How does a small protein grip a surface that mixes oily side chains with charges of both signs? It has to cover the nonpolar groups without taking water away from polar ones that then find no partner. That was the problem posed by a largely helical site on an EthD domain-containing protein from leotiomyceta, and the binder was a nanobody. All structures and changes in binding described here were predicted by computation, and none was measured.

The target sequence: MIRLGIYVKRHPSLTSEEFHERWSKVHGVLVKGWLAEKGIYRYTQYHTPPEMTSQTLGIHDGAGILDFDGHAEVTVPNIDVLKKLVEDNFFSEFAKPDEAALVDLSSVMRTIGYEEIHIDQGKVIEI

The starting nanobody: QVQLQESGGGLVQAGGSLRLSCAASGNTSETELMGWYRQAPGKEREFVAAINEKGRTGYADSVKGRFTISRDNAKNTVYLQMNSLKPEDTAVYYCASSGIPYWGQGTQVTVSS

Predicted starting complex, target first:
Amino acid sequence: MIRLGIYVKRHPSLTSEEFHERWSKVHGVLVKGWLAEKGIYRYTQYHTPPEMTSQTLGIHDGAGILDFDGHAEVTVPNIDVLKKLVEDNFFSEFAKPDEAALVDLSSVMRTIGYEEIHIDQGKVIEI
Amino acid sequence: QVQLQESGGGLVQAGGSLRLSCAASGNTSETELMGWYRQAPGKEREFVAAINEKGRTGYADSVKGRFTISRDNAKNTVYLQMNSLKPEDTAVYYCASSGIPYWGQGTQVTVSS
Repeated sequence: MIRLGIYVKRHPSLTSEEFHERWSKVHGVLVKGWLAEKGIYRYTQYHTPPEMTSQTLGIHDGAGILDFDGHAEVTVPNIDVLKKLVEDNFFSEFAKPDEAALVDLSSVMRTIGYEEIHIDQGKVIEI
Repeated sequence: QVQLQESGGGLVQAGGSLRLSCAASGNTSETELMGWYRQAPGKEREFVAAINEKGRTGYADSVKGRFTISRDNAKNTVYLQMNSLKPEDTAVYYCASSGIPYWGQGTQVTVSS
């Protein structure tokens, strides 16, 4: 399974609270049914508002905190799923324009890789 | 700021029709992408339909062929024509605009068997 990470800063017109609410309750709801229909195996939103960093300062002393408002991850069985997704009219007509109103597009950074699960729901996973 | 007002909900028998309206007022540059969403009791809000400024439309699979979204840009109003209604369509229907964190107040649709 291939995993794409998409890291973003919020659009400058939005507060942190507005971004997280809009992303969760509007953008996510707009896209998640379509993503599932197109063969996305997993879609997650990882929200990183500033108050989350303060909860762990005693562990990391604030060093090395990435300056993003969040990241989305999609997991797909192969690259062709991603290629077909971006070629679909729903992407160009709805998903991408909605993203442009939500995020600072110049801030977008990506990772692509794979996942190994060694502990799941508190249980050790072998291999 | 844009403000959204839904109307047109009501009680209808299964197989019937309703037409919802979403009037937008204020800064209309924030209404390029408009959509309808719904939330049934005890369930999460789900996507129903969207329309962009060019009139292109998209639908959830559960409503495709039964619901039609349209817009009148002169009135800054988006419509949802709902035909062949089923009890499963019972929900509060909300409209939303792209790029803003606001919902309309919602309109109740109740479909009786």

Numbering runs sequentially along each chain rather than following an antibody scheme. At the start, the binder's CDR1 and CDR2 loops lay near the target's Glu93 and Phe94, and CDR3 reached the target's Glu18 and Arg22. The framework rested on the target's Val26, Val29 and Leu30. Every replacement below was made in the binder, and the starting design was the first running best.

The first mutant combined Thr31Ser in CDR1 with Gly58Ala in CDR2. Thr31 had no lasting contact with the target, while Gly58 grazed the target's Phe94. The predicted affinity conferred by the pair exceeded that of the running best, and both were kept. Ser31 stayed out of contact, but Ala58 packed against the target's Phe90 and Phe94. The binder's Asn52 also moved its hydrogen bond to the backbone of the target's Glu93, and its Ala96 met the target's Val26. A methyl group filling space beside aromatic rings seemed the likeliest benefit, although it was not tested alone.

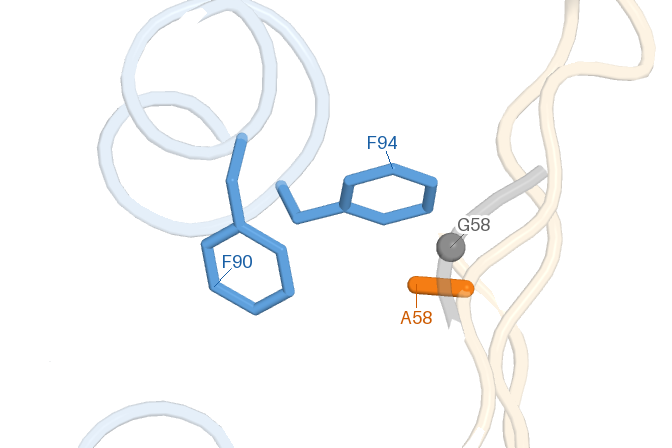
Gly58Ala beside the target's Phe90 and Phe94, with the old residue in gray, the new one in orange and target residues in blue. In every panel, a dashed line is a polar contact in that particular model; only those that persist from model to model count as bonds in the text.

Next came Thr57Ser and Ala58Phe. Thr57 only brushed the target's Phe94, whereas Ala58 sat against both Phe90 and Phe94. With the running best as the baseline, these replacements lowered modelled affinity. Ser57 and Phe58 touched the same partners as before, but the binder lost Asn52's backbone hydrogen bond and Ala96's packing. The larger ring may have nudged the binder out of register.

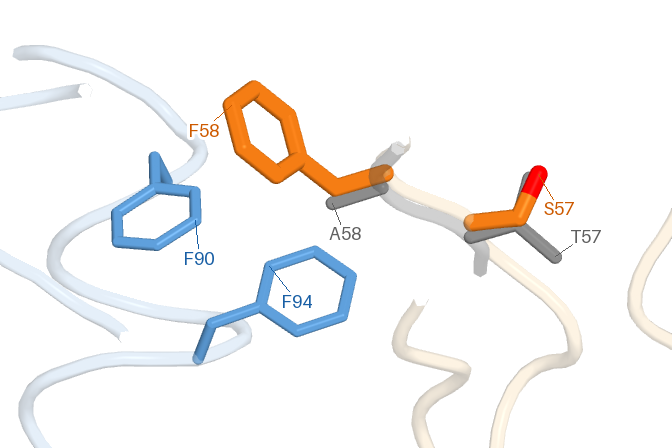
Ala58Phe and Thr57Ser with the target's Phe90 and Phe94.

Leu33Ile, Asn52Asp, Arg56Gly and Ser98Lys arrived together. Leu33 had rested on the target's Phe94 and Asp98, Asn52 and Arg56 had held its Glu93 by a hydrogen bond and a salt bridge, and Ser98 had skimmed its Arg22, Asp98 and Ala101. Introduced into the binder, the set gave a predicted affinity that was severely compromised. No reliable pose emerged, so the new contacts were unknown. Removing a positive charge and adding a negative one beside the target's Glu93 was one plausible cause.

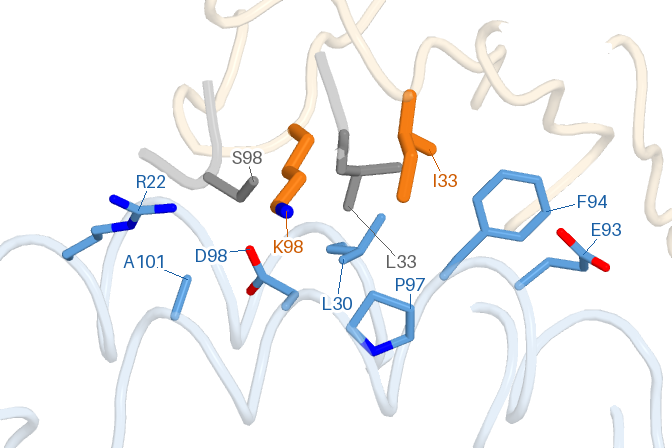
Leu33Ile and Ser98Lys among target residues including Arg22, Phe94, Asp98 and Ala101.

Another mutant paired Asn52Phe with Pro101Gly. Asn52 bonded to the backbone of the target's Glu93, and Pro101, in CDR3, lay against the target's Leu14 and Glu18. The computed call for the pair was that binding was sharply down. The binder could not be placed with confidence. Phenylalanine cannot make the amide's hydrogen bond, and glycine removes packing surface while loosening a loop, so either could have been responsible.

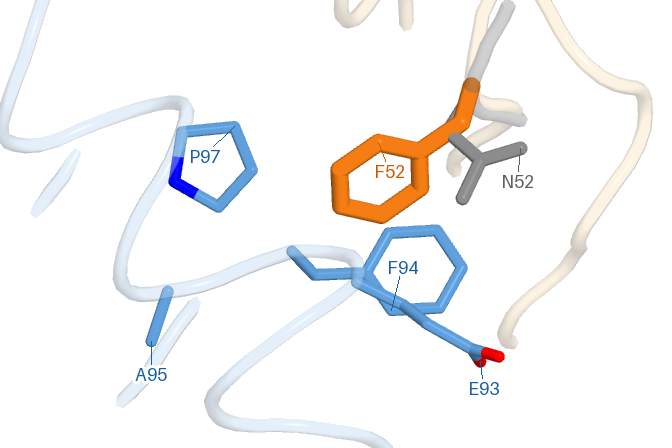
Asn52Phe laid onto the earlier design's pose, near the target's Glu93, Phe94, Ala95 and Pro97.

Ile51Tyr and Asn52Asp altered neighbors in CDR2, the first in slight contact with the target's Phe94 and the second bonded to the backbone of its Glu93. Should the binder carry both, the prediction ran, its affinity would fall steeply. Again the pose was uncertain. Aspartate matches asparagine in size but lacks its hydrogen bond donor and would repel a nearby glutamate, though the bulky tyrosine could also have disturbed the loop.

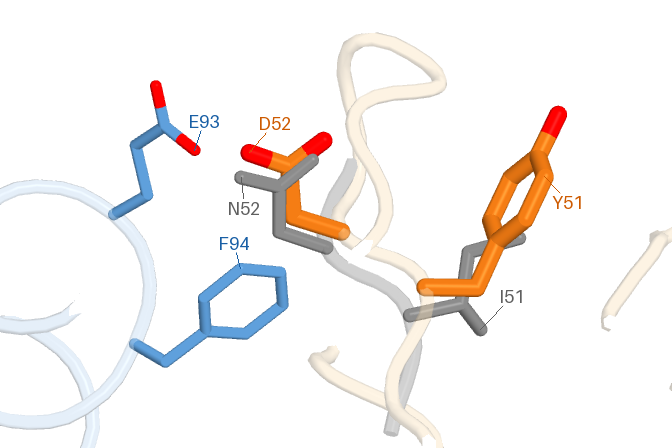
Asn52Asp and Ile51Tyr with the target's Glu93 and Phe94.

Glu32Ile, Arg56Glu, Ala58Thr and Ser97Thr followed. Glu32 grazed the target's Pro97, Arg56 formed the salt bridge to its Glu93, Ala58 packed on its Phe90 and Phe94, and Ser97 made a backbone hydrogen bond to its Arg22. The expected affinity conferred by this group trailed that of the running best. Those partners all remained, but Glu56 now faced the target's Glu93 with a like charge. The binder's Lys54 and Asn52 formed new bonds to that glutamate, apparently without offsetting the charge reversal or the other replacements.

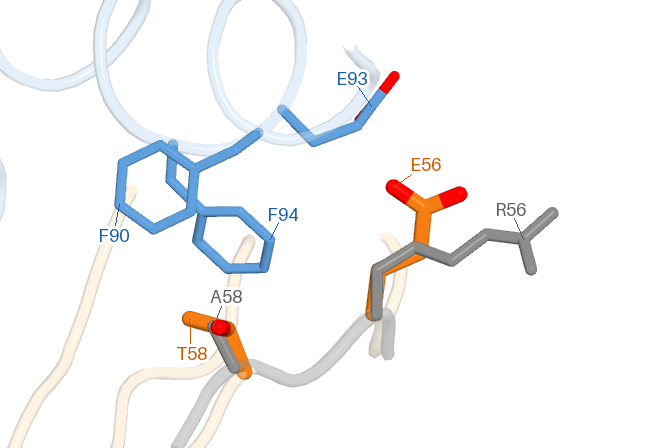
Arg56Glu and Ala58Thr beside the target's Phe90, Glu93 and Phe94.

The next mutant carried Glu30Ser, Glu32Asp, Ser97Asp and Ser98Thr. Glu30 had no regular partner, Glu32 brushed the target's Pro97, Ser97 bonded through the backbone to its Arg22, and Ser98 lightly touched its Arg22, Asp98 and Ala101. Against the running best, the replacements raised predicted affinity, and all four were carried forward. Ser30 and Asp32 stayed clear of the target, Asp97 kept the backbone bond, and Thr98 packed on the target's Ala101, while the binder's Ala96 lost its contact. Threonine's extra methyl may have helped, as may a negative charge near the target's Arg22, though no salt bridge appeared.

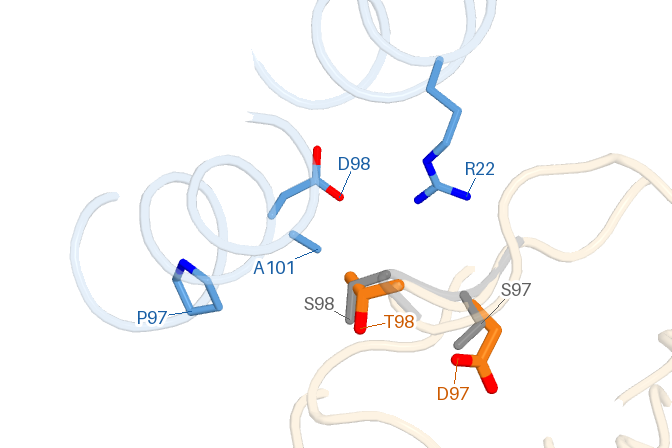
Ser98Thr and Ser97Asp near the target's Arg22, Pro97, Asp98 and Ala101.

Arg56Tyr and Asp97Tyr replaced the salt bridge partner of the target's Glu93 and a residue whose backbone bonded to its Arg22. Once introduced, they gave a modelled affinity that was compromised. Tyr56 packed on the target's Glu93 and Phe94, and Tyr97 kept the backbone bond. The binder's Lys54 and Asn52 again engaged Glu93, its Thr98 traded packing for a hydrogen bond to the target's Asp98, and its Trp103 lost a hydrogen bond to the target's Glu21. Added aromatic surface seemed a poor exchange for the original charges.

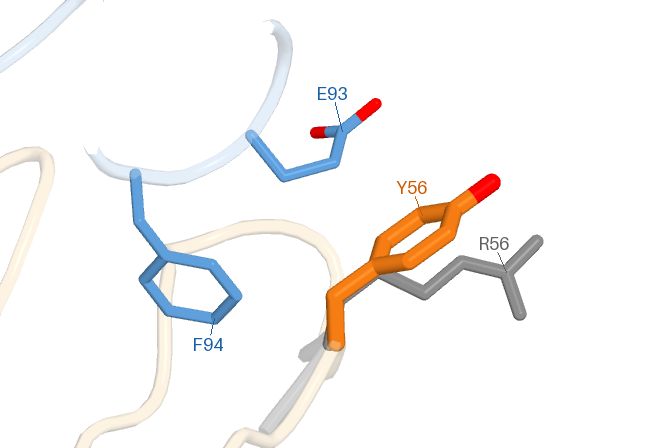
Arg56Tyr against the target's Glu93 and Phe94.

Leu33Gly came with Thr98Tyr, Pro101Val and Tyr102Ile. Leu33 had covered the target's Phe94 and Asp98, Thr98 its Ala101, and Pro101 its Leu14 and Glu18, while Tyr102 had no consistent contact. Here the predicted call was that binding was far down, with no trustworthy pose. Deleting the leucine side chain could have left a cavity, and tyrosine might have crowded position 98, but the effects could not be separated.

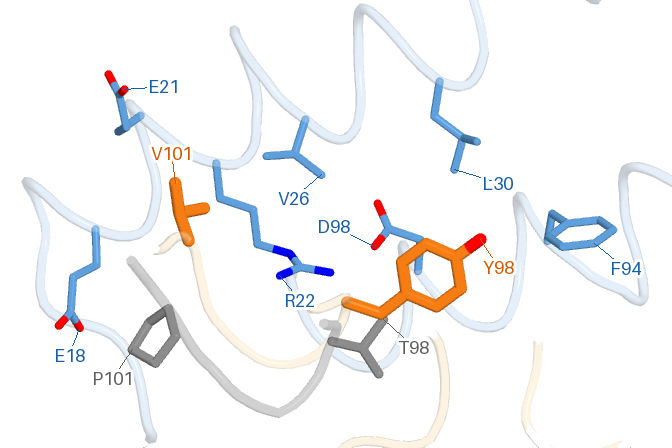
Thr98Tyr and Pro101Val with target residues including Glu18, Glu21, Arg22 and Asp98.

Ala58Val and Pro101Ala changed the residues packing on the target's Phe90 and Phe94 and on its Leu14 and Glu18, respectively. Should the binder carry these, its affinity was expected to drop greatly. Val58 still met both rings, Ala101 retained only Glu18, and the binder's Thr98 shifted from the target's Ala101 to its Asp98. Like phenylalanine and threonine, valine may have been too large at 58, while alanine may have offered too little surface at 101.

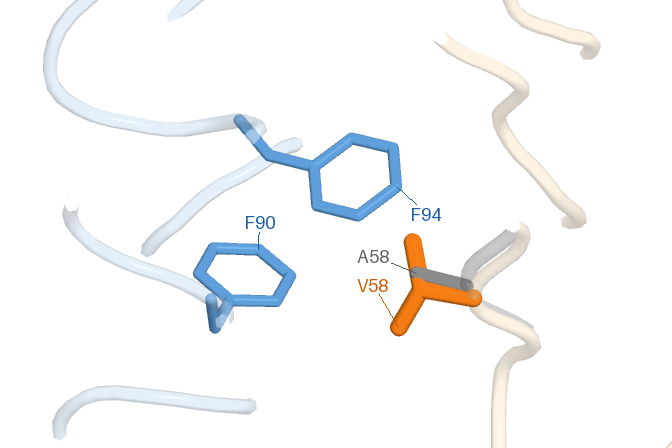
Ala58Val beside the target's Phe90 and Phe94.

Then came Leu33Met and Ile100Tyr. Leu33 packed on the target's Phe94 and Asp98, and Ile100 made a backbone hydrogen bond to its Arg22. The computed affinity of this mutant fell short of the running best. Met33 kept the same partners, but Tyr100 merely grazed Arg22. The binder's Thr98 packing and Trp103 bond to the target's Glu21 disappeared too, suggesting that CDR3 had been unseated.

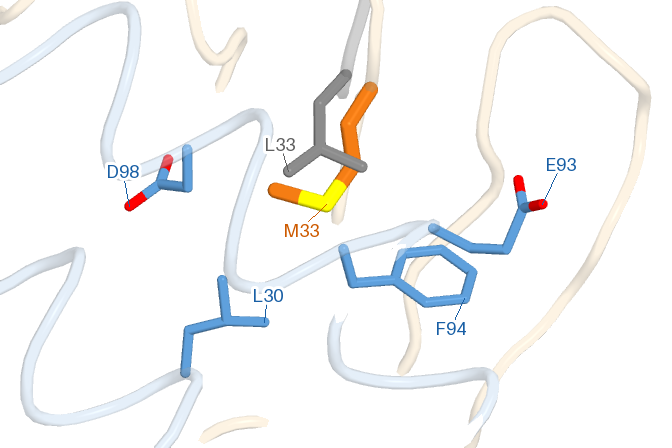
Leu33Met among the target's Leu30, Glu93, Phe94 and Asp98.

Thr57Pro and Ile100Thr affected a marginal contact with the target's Phe94 and the same backbone bond to its Arg22. Relative to the running best, they lowered predicted affinity. Both contacts survived and the binder's Asn52 gained packing on the target's Phe94, but its Trp103 again let go of the target's Glu21. Proline may have strained CDR2, or position 100 may have preferred a wholly nonpolar side chain.

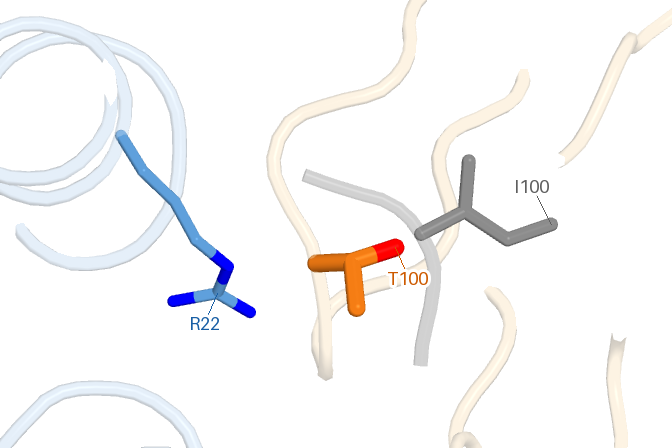
Ile100Thr near the target's Arg22.

Thr57Ile and Tyr102Glu replaced a residue skimming the target's Phe94 and one with no steady partner. Introduced together, they gave a modelled affinity that was essentially conserved, and the running best stood. Ile57 remained peripheral, Glu102 came near the like charge of the target's Glu18, and the binder's Trp103 gained packing on the target's Glu21. Any repulsion was perhaps softened by water or balanced by that packing.

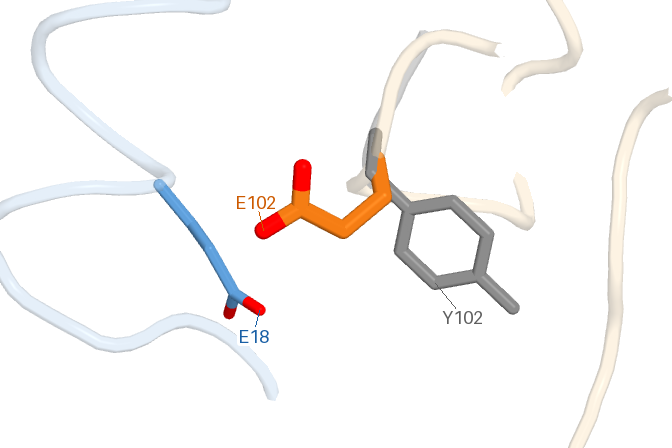
Tyr102Glu near the target's Glu18.

Gly99Ser and Pro101Val both fell in CDR3, where Gly99 made no lasting contact and Pro101 lay on the target's Leu14 and Glu18. The computed call was that binding was up, and this mutant became the running best. Ser99 brushed the target's Arg22, and Val101 packed on its Glu18 and Glu21. The binder's Ile100 reached the target's Val26 and its Phe47 moved from the target's Val29 to Phe90, while its Asp97 bond and Thr98 packing lapsed. The loop seemed to have resettled, with valine against the nonpolar stems of the glutamates. Valine's earlier poor showing may therefore have reflected its companions.

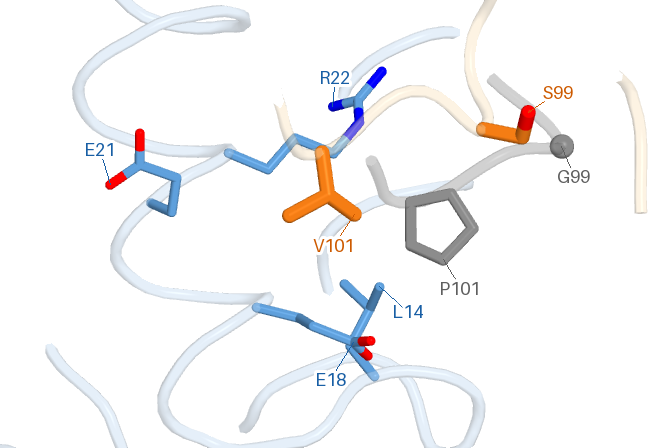
Pro101Val and Gly99Ser with the target's Leu14, Glu18, Glu21 and Arg22.

Ile51Val and Asn52Leu returned to CDR2. Ile51 grazed the target's Phe94, and by now Asn52 only lightly touched its Glu93 and Phe94. Should the binder take on both, its predicted affinity would fall a long way. Val51 remained marginal, while Leu52 actually packed on both target residues, so the contacts did not explain the loss. Every mutant lacking Asn52 had fared badly, hinting that the amide suited this polar edge or supported the loop.

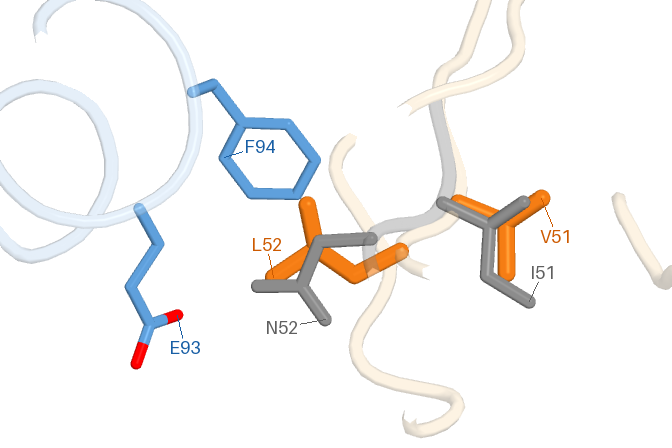
Asn52Leu and Ile51Val beside the target's Glu93 and Phe94.

Asp97Ala and Thr98Ile changed a residue now just brushing the target's Arg22 and one bonded to it through the backbone. The expected affinity conferred by the pair trailed far behind that of the running best. Ala97 lost touch with the target, and Ile98 kept the bond. The binder's Ser99 gained a backbone bond to the target's Arg22 as Ile100 lost one, and framework contacts at Tyr37 and Phe47 rearranged. Removing polar groups near the arginine may have shifted the whole binder.

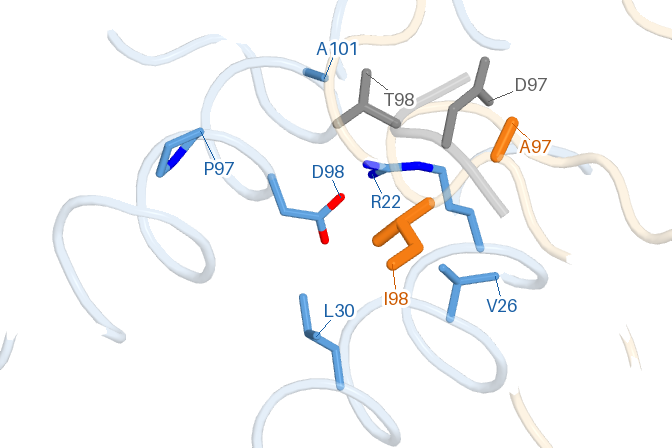
Thr98Ile and Asp97Ala among target residues including Arg22, Pro97, Asp98 and Ala101.

The overall best carried Glu30Ser, Thr31Ser, Glu32Asp, Gly58Ala, Ser97Asp, Ser98Thr, Gly99Ser and Pro101Val. It was predicted to bind far better than the start, with a confidently modelled interface.

The final sequence: QVQLQESGGGLVQAGGSLRLSCAASGNTSSSDLMGWYRQAPGKEREFVAAINEKGRTAYADSVKGRFTISRDNAKNTVYLQMNSLKPEDTAVYYCADTSIVYWGQGTQVTVSS

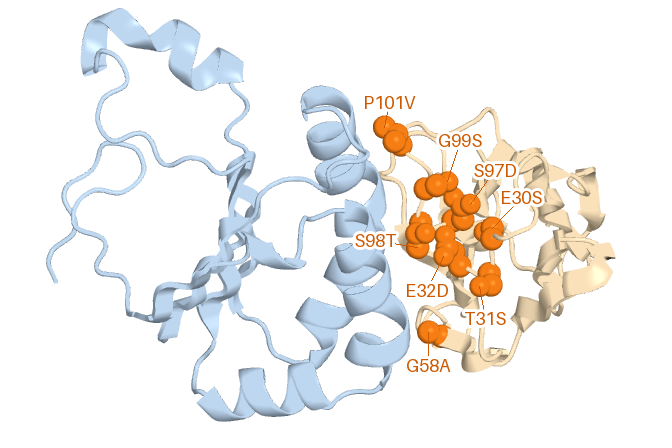
The whole final complex, with the target in pale blue, the binder in pale orange and side chains that differ from the start as orange spheres.

Since replacements always came in groups, preferences at single positions remained inferences. The predictions favored a close nonpolar fit around the target's Phe90 and Phe94, supplied by the binder's Leu33, Phe47, Ala50 and a small Ala58. Beside the target's Glu93, they favored a neutral amide at binder position 52 and a positive Arg56. The binder's framework, never varied, covered the target's Val26, Val29 and Leu30 with Tyr37, Arg45, Phe47 and Trp103, and paired Glu44 with the target's Lys32.

In CDR3, the predictions favored compact polar residues at 97 to 99, backbone hydrogen bonds to the target's Arg22, and branched nonpolar side chains at 100 and 101 against its Val26, Glu18 and Glu21. They disfavored anything larger than alanine at binder position 58, negative charge facing the target's Glu93, loss of Asn52, bulky residues at 97 or 98, and shrinking position 101 to alanine or glycine.